The starting design was a nanobody modelled against a largely helical face of a sordariomyceta cell wall protein.

Target: MHYQLPTTLIILLSTTLTTSFPLLAPRQSIQDIADAQNAWRADTSMVSQFLSAAPSLTGTALTSAASTALDAENNELLHKMVLDATFLATDTSVQDANDILVMQHKFQDVVDGLTNLKENGEGMTPADVKGEVGEINTGRCGSVLPAIDAYFRAAAGVLNNGGTLFATRPSNC

Starting nanobody: DVQLVESGGGLVQPGGSLRLSCAASESISSFDKMAWYRQGPGEQRELVAVILFSGRTFYADSVKGRFTISRDNAKNMVYLLMSNLRPEDTAVYYCNRDYLGPWGQGTQVTVSS

The two are predicted to dock like this:
């Protein structure tokens, strides 16, 4: 090393520290976040597709589709758990979203509405179905999906993937 | 389609232990996650434990400190070690990547005196 050992060493150390860029956060953890964002969006799309179509469904077509949507809705909690592990302690937007989803019971309201369609849909008139879908959409479009968007935005900040991924809305919000 | 076969269930007294196994028909090493679910009589399937691609694990509050999920990618196996079992742990246990299926037949765990 040159008498510039301090400078060249500092540059090498800085480059090493920069290139030793925090492998403290394993790539698997970043992949976990990306996987959760993508999977959560896929589940919201399944529920939204059901809610868009449900007013045109009756009988077992309705209850079977509601059962599939309910499964997707419950699966969203798995993805939320993954993102909570990264963001809930430190991200105020995620904390606010979690309050809406959990403490204000808005997520559970959607689960309950989908359960009602699954269990009771065969006995519902088309007007009953439209009414129930409207009640689900009021809470889901107004509160739940914007809260999920806040989670997606937090994930996008870590992934640097443009911040434009949103929870898919039904056509009948 | 990945086939998943659960085994290791049985009848056990309260406070006992069991180890459940989940054999996959193809490599699980690239899967984003593997999970254990359970379903009691007349109940919805509920999440019990998750292991992610990174090896990070999560547990339902009702089983934290008692259950341990692990996986062996070389053997295409996922495990659930259950200890200090309680009657409320009685259920059919299923492994899967997520809640959406398809589901195997599961393995029955019964905790009873």
């Amino acid at each position: 090393m040159h008498y510039q050992l301090p400078t060249t060493l500092i540059i090498l150390l800085s480059t090493t520290l920069t290139t030793s860029f925090p492998l403290l956060a394993p790539r698997q953890s970043i992949q976990d976040i990306a996987d959760a964002q993508n999977a959560w969006r896929a589940d919201t799309s399944m529920v939204s597709q059901f809610l868009s179509a449900a007013p045109s469904l009756t009988g077992t077509a309705l209850t079977s589709a509601a059962s599939t949507a309910l499964d997707a809705e419950n699966n969203e909690l798995l993805h939320k758990m993954v993102l909570d592990a990264t963001f809930l302690a430190t991200d105020t937007s995620v904390q606010d979203a979690n309050d809406i989803l959990v403490m204000q019971h808005k997520f559970q309201d959607v689960v309950d509405g989908l359960t009602n369609l699954k269990e009771n849909g065969e006995g519902m008139t088309p007007a009953d179905v439209k009414g129930e879908v409207g009640e689900i959409n009021t809470g889901r479009c107004g509160s739940v999906l914007p809260a999920i968007d806040a989670y997606f935005r937090a994930a996008a900040g870590v992934l640097n993937n443009g911040g434009t991924l949103f929870a898919t809305r039904p056509s009948n919000c | 389609d990945v086939q998943l076969v659960e085994s290791g269930g049985g009848l056990v007294q309260p406070g006992g232990s069991l180890r459940l196994s989940c054999a996959a028909s193809e490599s699980i090493s690239s899967f984003d996650k593997m999970a254990w679910y359970r379903q009691g009589p007349g109940e919805q399937r509920e999440l019990v434990a998750v292991i992610l691609f990174s090896g990070r694990t999560f547990y339902a509050d009702s089983v934290k400190g008692r259950f341990t999920i692990s996986r062996d990618n070389a053997k295409n196996m996922v495990y659930l070690l259950m200890s200090n079992l309680r009657p409320e742990d009685t259920a059919v246990y299923y492994c899967n990547r997520d809640y959406l299926g398809p589901w195997g037949q599961g393995t029955q765990v019964t905790v009873s005196s």

All structures and outcomes here are a model's predictions, plausible but untested by experiment. Numbering is sequential along each chain, and residues are the nanobody's unless labelled as the target's.

The site combined acidic residues with a hydrophobic patch, target L78, M81, V82 and A85. K33 in CDR1 and V50, L52 and F58 in CDR2 covered the patch. S54 hydrogen-bonded to target D32, while the nanobody's own D32 lay near the like-charged target D35. In CDR3, Y99 and L100 rested against target D71 and N75.

## Variant 1

S54→T, D98→P and L100→I were predicted to be highly damaging relative to the starting design, the initial parent. The model could not place this variant reliably. Threonine may have disturbed the hydrogen bonds to target D32, or proline may have distorted CDR3.

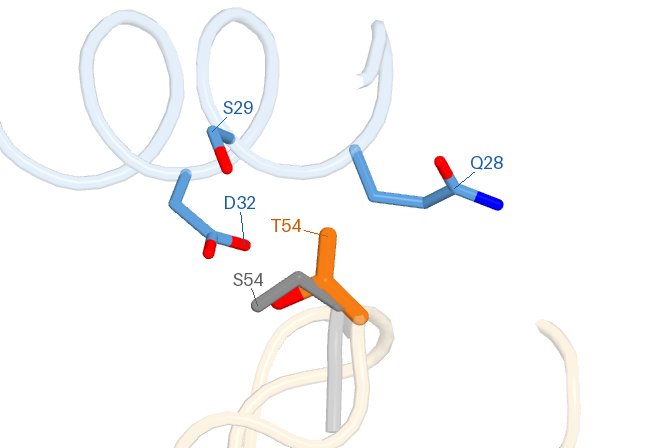
S54→T on the parent's pose, with the old side chain gray, the new one orange, and target Q28, S29 and D32 blue. Each close-up shows one of several predicted models, with close polar atoms joined by dashes; the discussion ignores those that don't recur across predictions.

## Variant 2

L52→G with D98→P underperformed badly in silico, leaving no dependable pose. L52 had spanned target D32 and V82, which glycine has no side chain to do, though proline may share the blame.

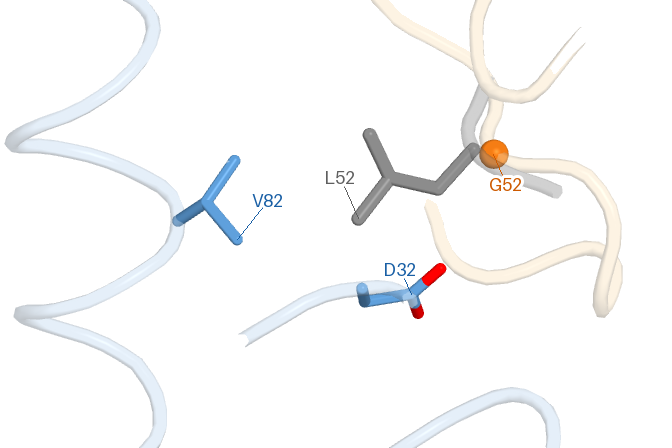
L52→G on the parent's pose, beside target D32 and V82.

## Variant 3

For L52→W, F53→N and R97→M, the predicted effect was strongly negative. Placement became uncertain. Tryptophan may have crowded target V82, and asparagine removed the ring that had met target Q31.

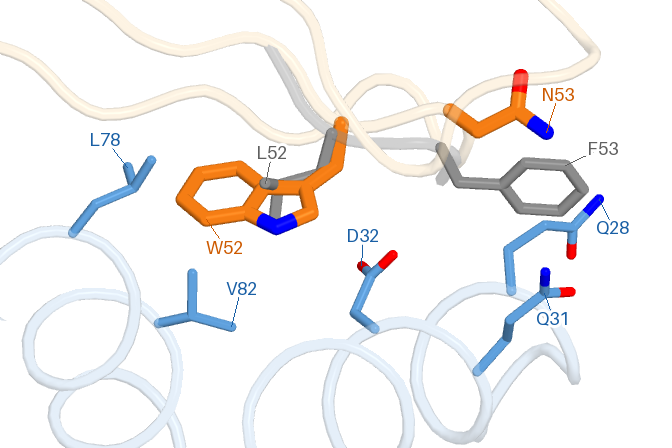
L52→W and F53→N on the parent's pose, near target Q31, D32 and V82.

## Variant 4

S54→K, F58→I and R97→F were predicted to be severely deleterious. The nanobody adopted a different pose, in which K54 had no stable partner to replace serine's bonds to target D32. I58 met target L78 instead of M81, V82 and A85, and F97 only grazed target M81.

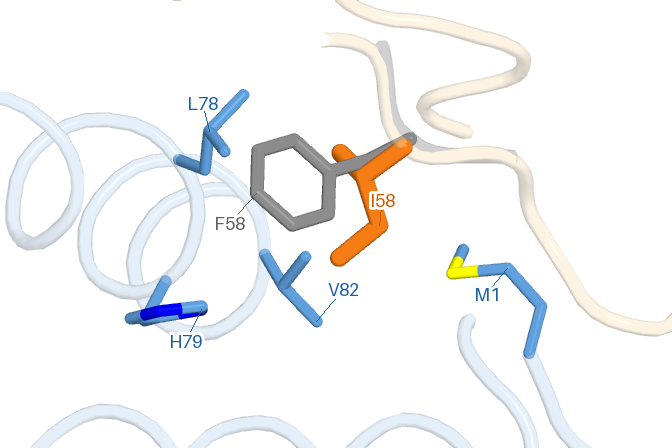
F58→I with the parent laid onto the new pose, near target L78, H79 and V82.

## Variant 5

V50→E and F58→T had a large negative predicted effect, and no reliable pose emerged. Both original residues had covered the hydrophobic patch, which probably suits a carboxylate and a small polar side chain poorly.

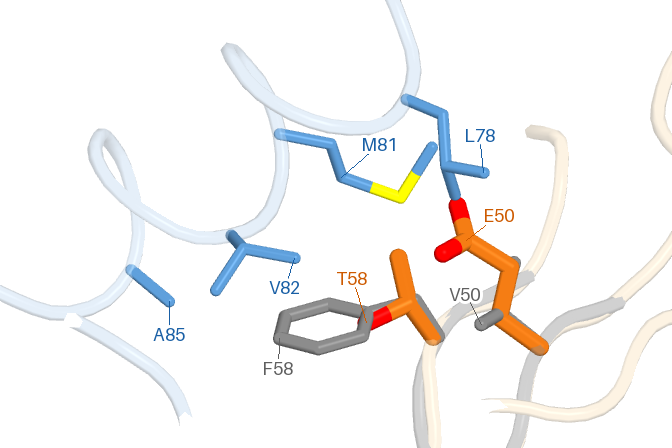
V50→E and F58→T on the parent's pose, facing target L78, M81, V82 and A85.

## Variant 6

L52→F, R56→L and Y99→S greatly underperformed the parent in silico. Serine removed a ring that had lain against target D71 and N75, but without a trustworthy pose the cause remained unclear.

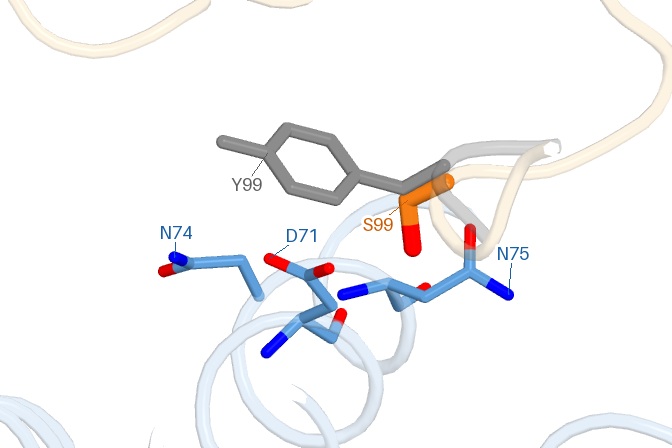
Y99→S on the parent's pose, beside target D71, N74 and N75.

## Variant 7

S54→D, R97→L and D98→I were predicted to be very damaging. The pose was unresolved. An aspartate at 54 would plausibly repel target D32, which serine had hydrogen-bonded.

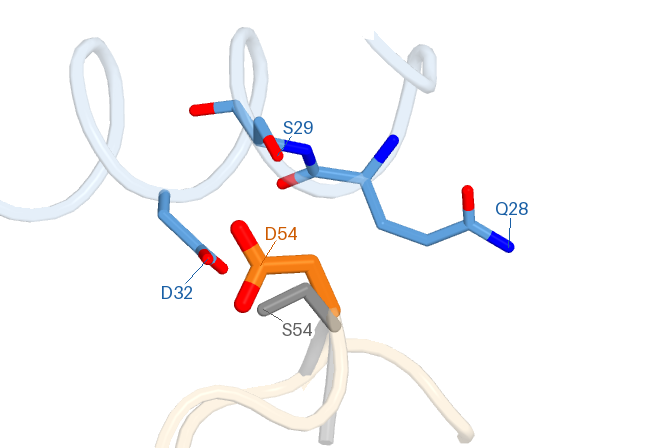
S54→D on the parent's pose, near target Q28, S29 and D32.

## Variant 8

The predicted effect of D32→K, L52→W and S54→L was sharply negative, with no convincing placement. Lysine should complement target D35, but any benefit was perhaps outweighed by bulk at 52 and the missing hydroxyl at 54.

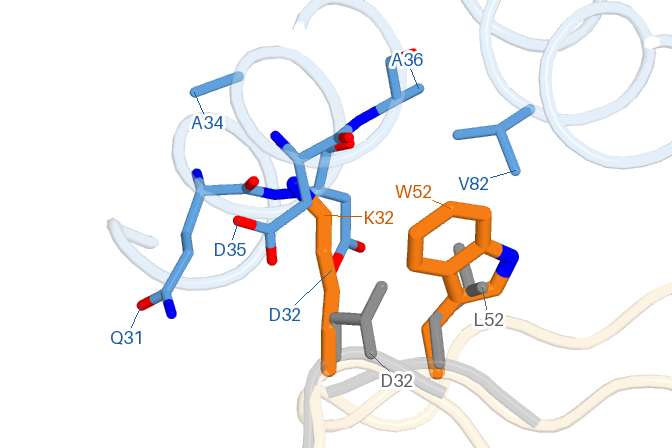
L52→W and D32→K on the parent's pose, near target D32, D35 and V82.

## Variant 9

Y99→A and L100→K were predicted to be beneficial, and this variant became the parent. K100 kept leucine's contacts with target D71, A72 and N75 and added a salt bridge to target D43. Lysine's long hydrocarbon stem and charged tip likely suit both roles. A99 gave up target D71 but retained the backbone hydrogen bond to target N75, which needs no ring. The pose shifted, bringing L47 against target L78 and V50 against target M81, while S54 left target Q28.

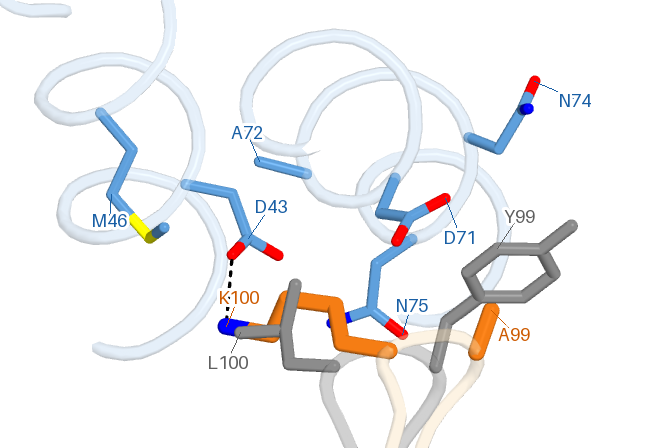
Y99→A and L100→K among target D43, D71, A72 and N75.

## Variant 10

D32→N, V50→I and D98→A fell far short of the new parent in silico. The original residues had touched target D35, M81 and N75, respectively. No credible pose remained to show which mutation mattered.

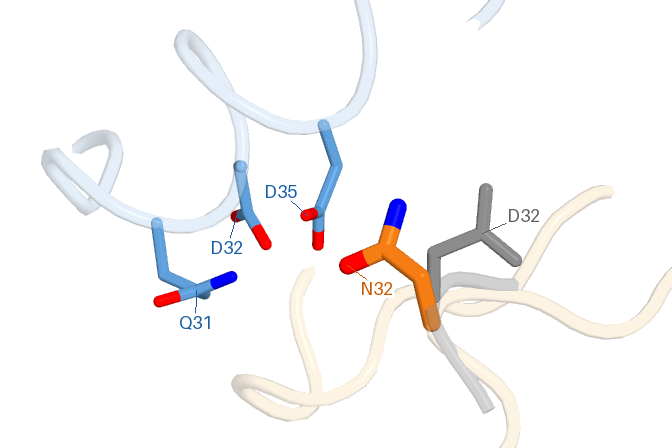
D32→N on the parent's pose, beside target Q31, D32 and D35.

## Variant 11

D32→K, K33→H and F53→R were predicted to be advantageous and were carried forward. K32 only brushed target D35, but replaced an acid that had probably been repelled there. H33 preserved the contact with target L78, whereas R53 lost phenylalanine's contact with target Q31 and found no lasting partner.

The gain may partly reflect a shift in pose. R56 formed a salt bridge with target D32, framework Q44 hydrogen-bonded to target Q108, and S54 returned to target Q28. In exchange, V50 left target M81 and S54 lost its backbone bond to target D32.

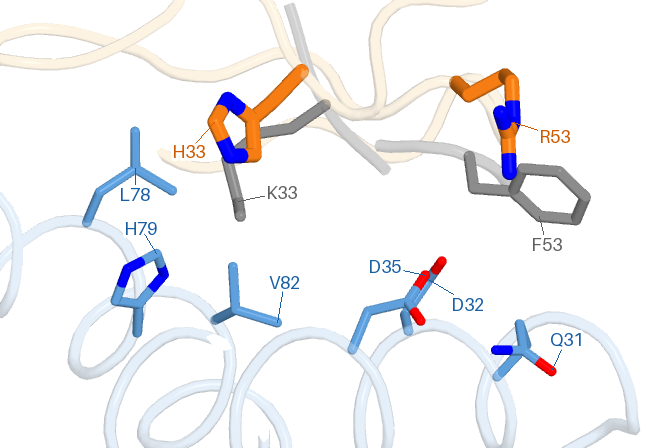
K33→H and F53→R with target Q31, D32, D35 and L78.

## Variant 12

K32→N, S54→G and G101→V were predicted to be strongly deleterious. Glycine lost the hydrogen bond to target D32, N32 lay against target D35, and V101 made no consistent contact. As the pose moved, the R56 salt bridge and Q44 hydrogen bond disappeared. New interactions, including a salt bridge from R53 to target D35, apparently could not compensate.

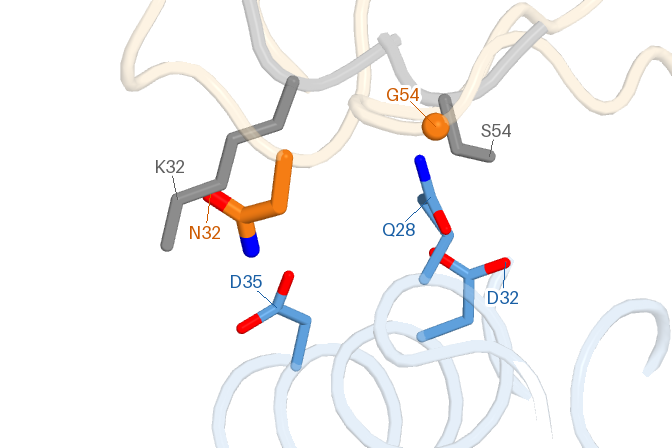
S54→G and K32→N near target Q28, D32 and D35.

## Variant 13

Pairing S54→G with K100→N had a heavily negative predicted effect. The model settled on no pose, perhaps because the side chains bonding to target D32 and D43 were both gone.

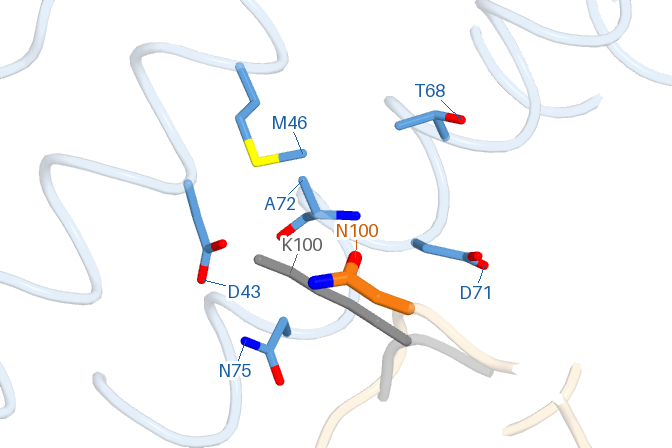
K100→N with target D43, D71, A72 and N75.

## Variant 14

R56→T, F58→L and D98→N outperformed the parent in silico and were kept. T56 gave up the salt bridge to target D32 and a hydrogen bond to target S29. L58 still covered target M81 and V82 but not A85, and N98 touched target N75 more lightly than aspartate had. These changes, mostly losses, did not explain the improvement.

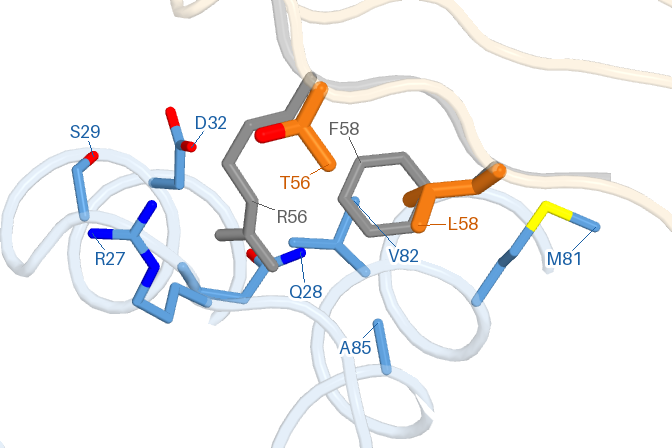
F58→L and R56→T near target S29, D32, M81 and V82.

## Variant 15

Y59→N and A99→I were predicted to be highly damaging. Position 59 skimmed target M81 before and after. I99 reached target D71 but lost the backbone hydrogen bond to target N75, possibly because its branched side chain displaced the loop. The K32 and K100 salt bridges and the Q44 hydrogen bond also vanished.

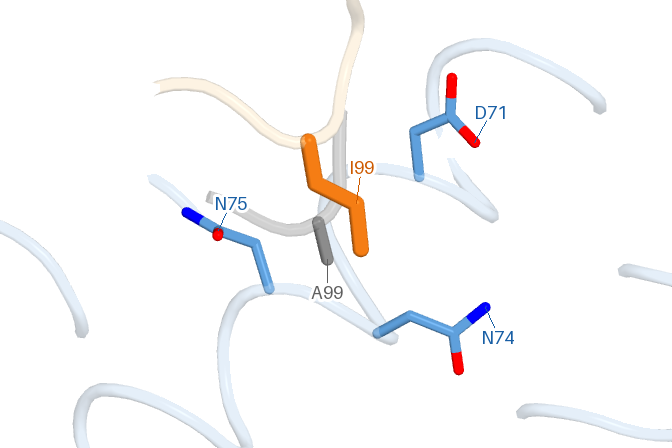
A99→I beside target D71, N74 and N75.

## Final design and target preferences

Variant 14 was the best design, far outperforming the start in silico with a confidently modelled interface. It carried D32→K, K33→H, F53→R, R56→T, F58→L, D98→N, Y99→A and L100→K.

Final nanobody: DVQLVESGGGLVQPGGSLRLSCAASESISSFKHMAWYRQGPGEQRELVAVILRSGTTLYADSVKGRFTISRDNAKNMVYLLMSNLRPEDTAVYYCNRNAKGPWGQGTQVTVSS

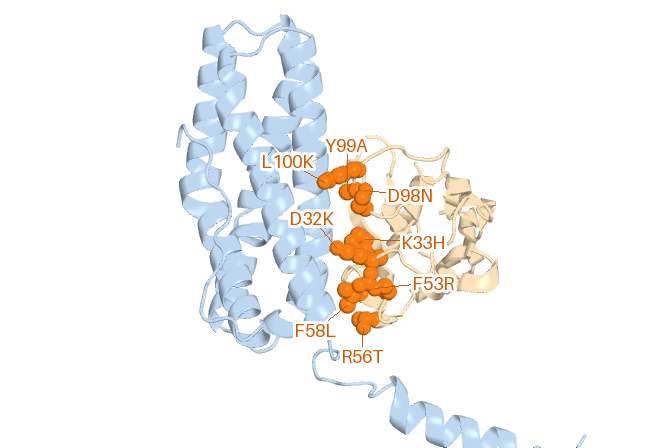
The final complex, with the target pale blue, the nanobody pale orange and its mutated side chains as orange spheres.

Because mutations always came in groups, preferences at single positions are inferences. The predictions favored a hydrophobic center, with L47, V50, L52 and L58, helped by H33, covering target L78, M81 and V82. Around it they favored lysines at 32 and 100, salt-bridged to target D35 and D43. Hydrogen bonds completed the interface, from S54 to target D32, Q44 to target Q108, and the backbone of a small A99 to target N75.

The predictions argued against replacing S54, putting glycine or an aromatic at 52, making 50 and 58 polar, or placing proline at 98 or isoleucine at 99. Positive charge appeared useful near the target's acids, provided the hydrophobic center and these hydrogen bonds survived.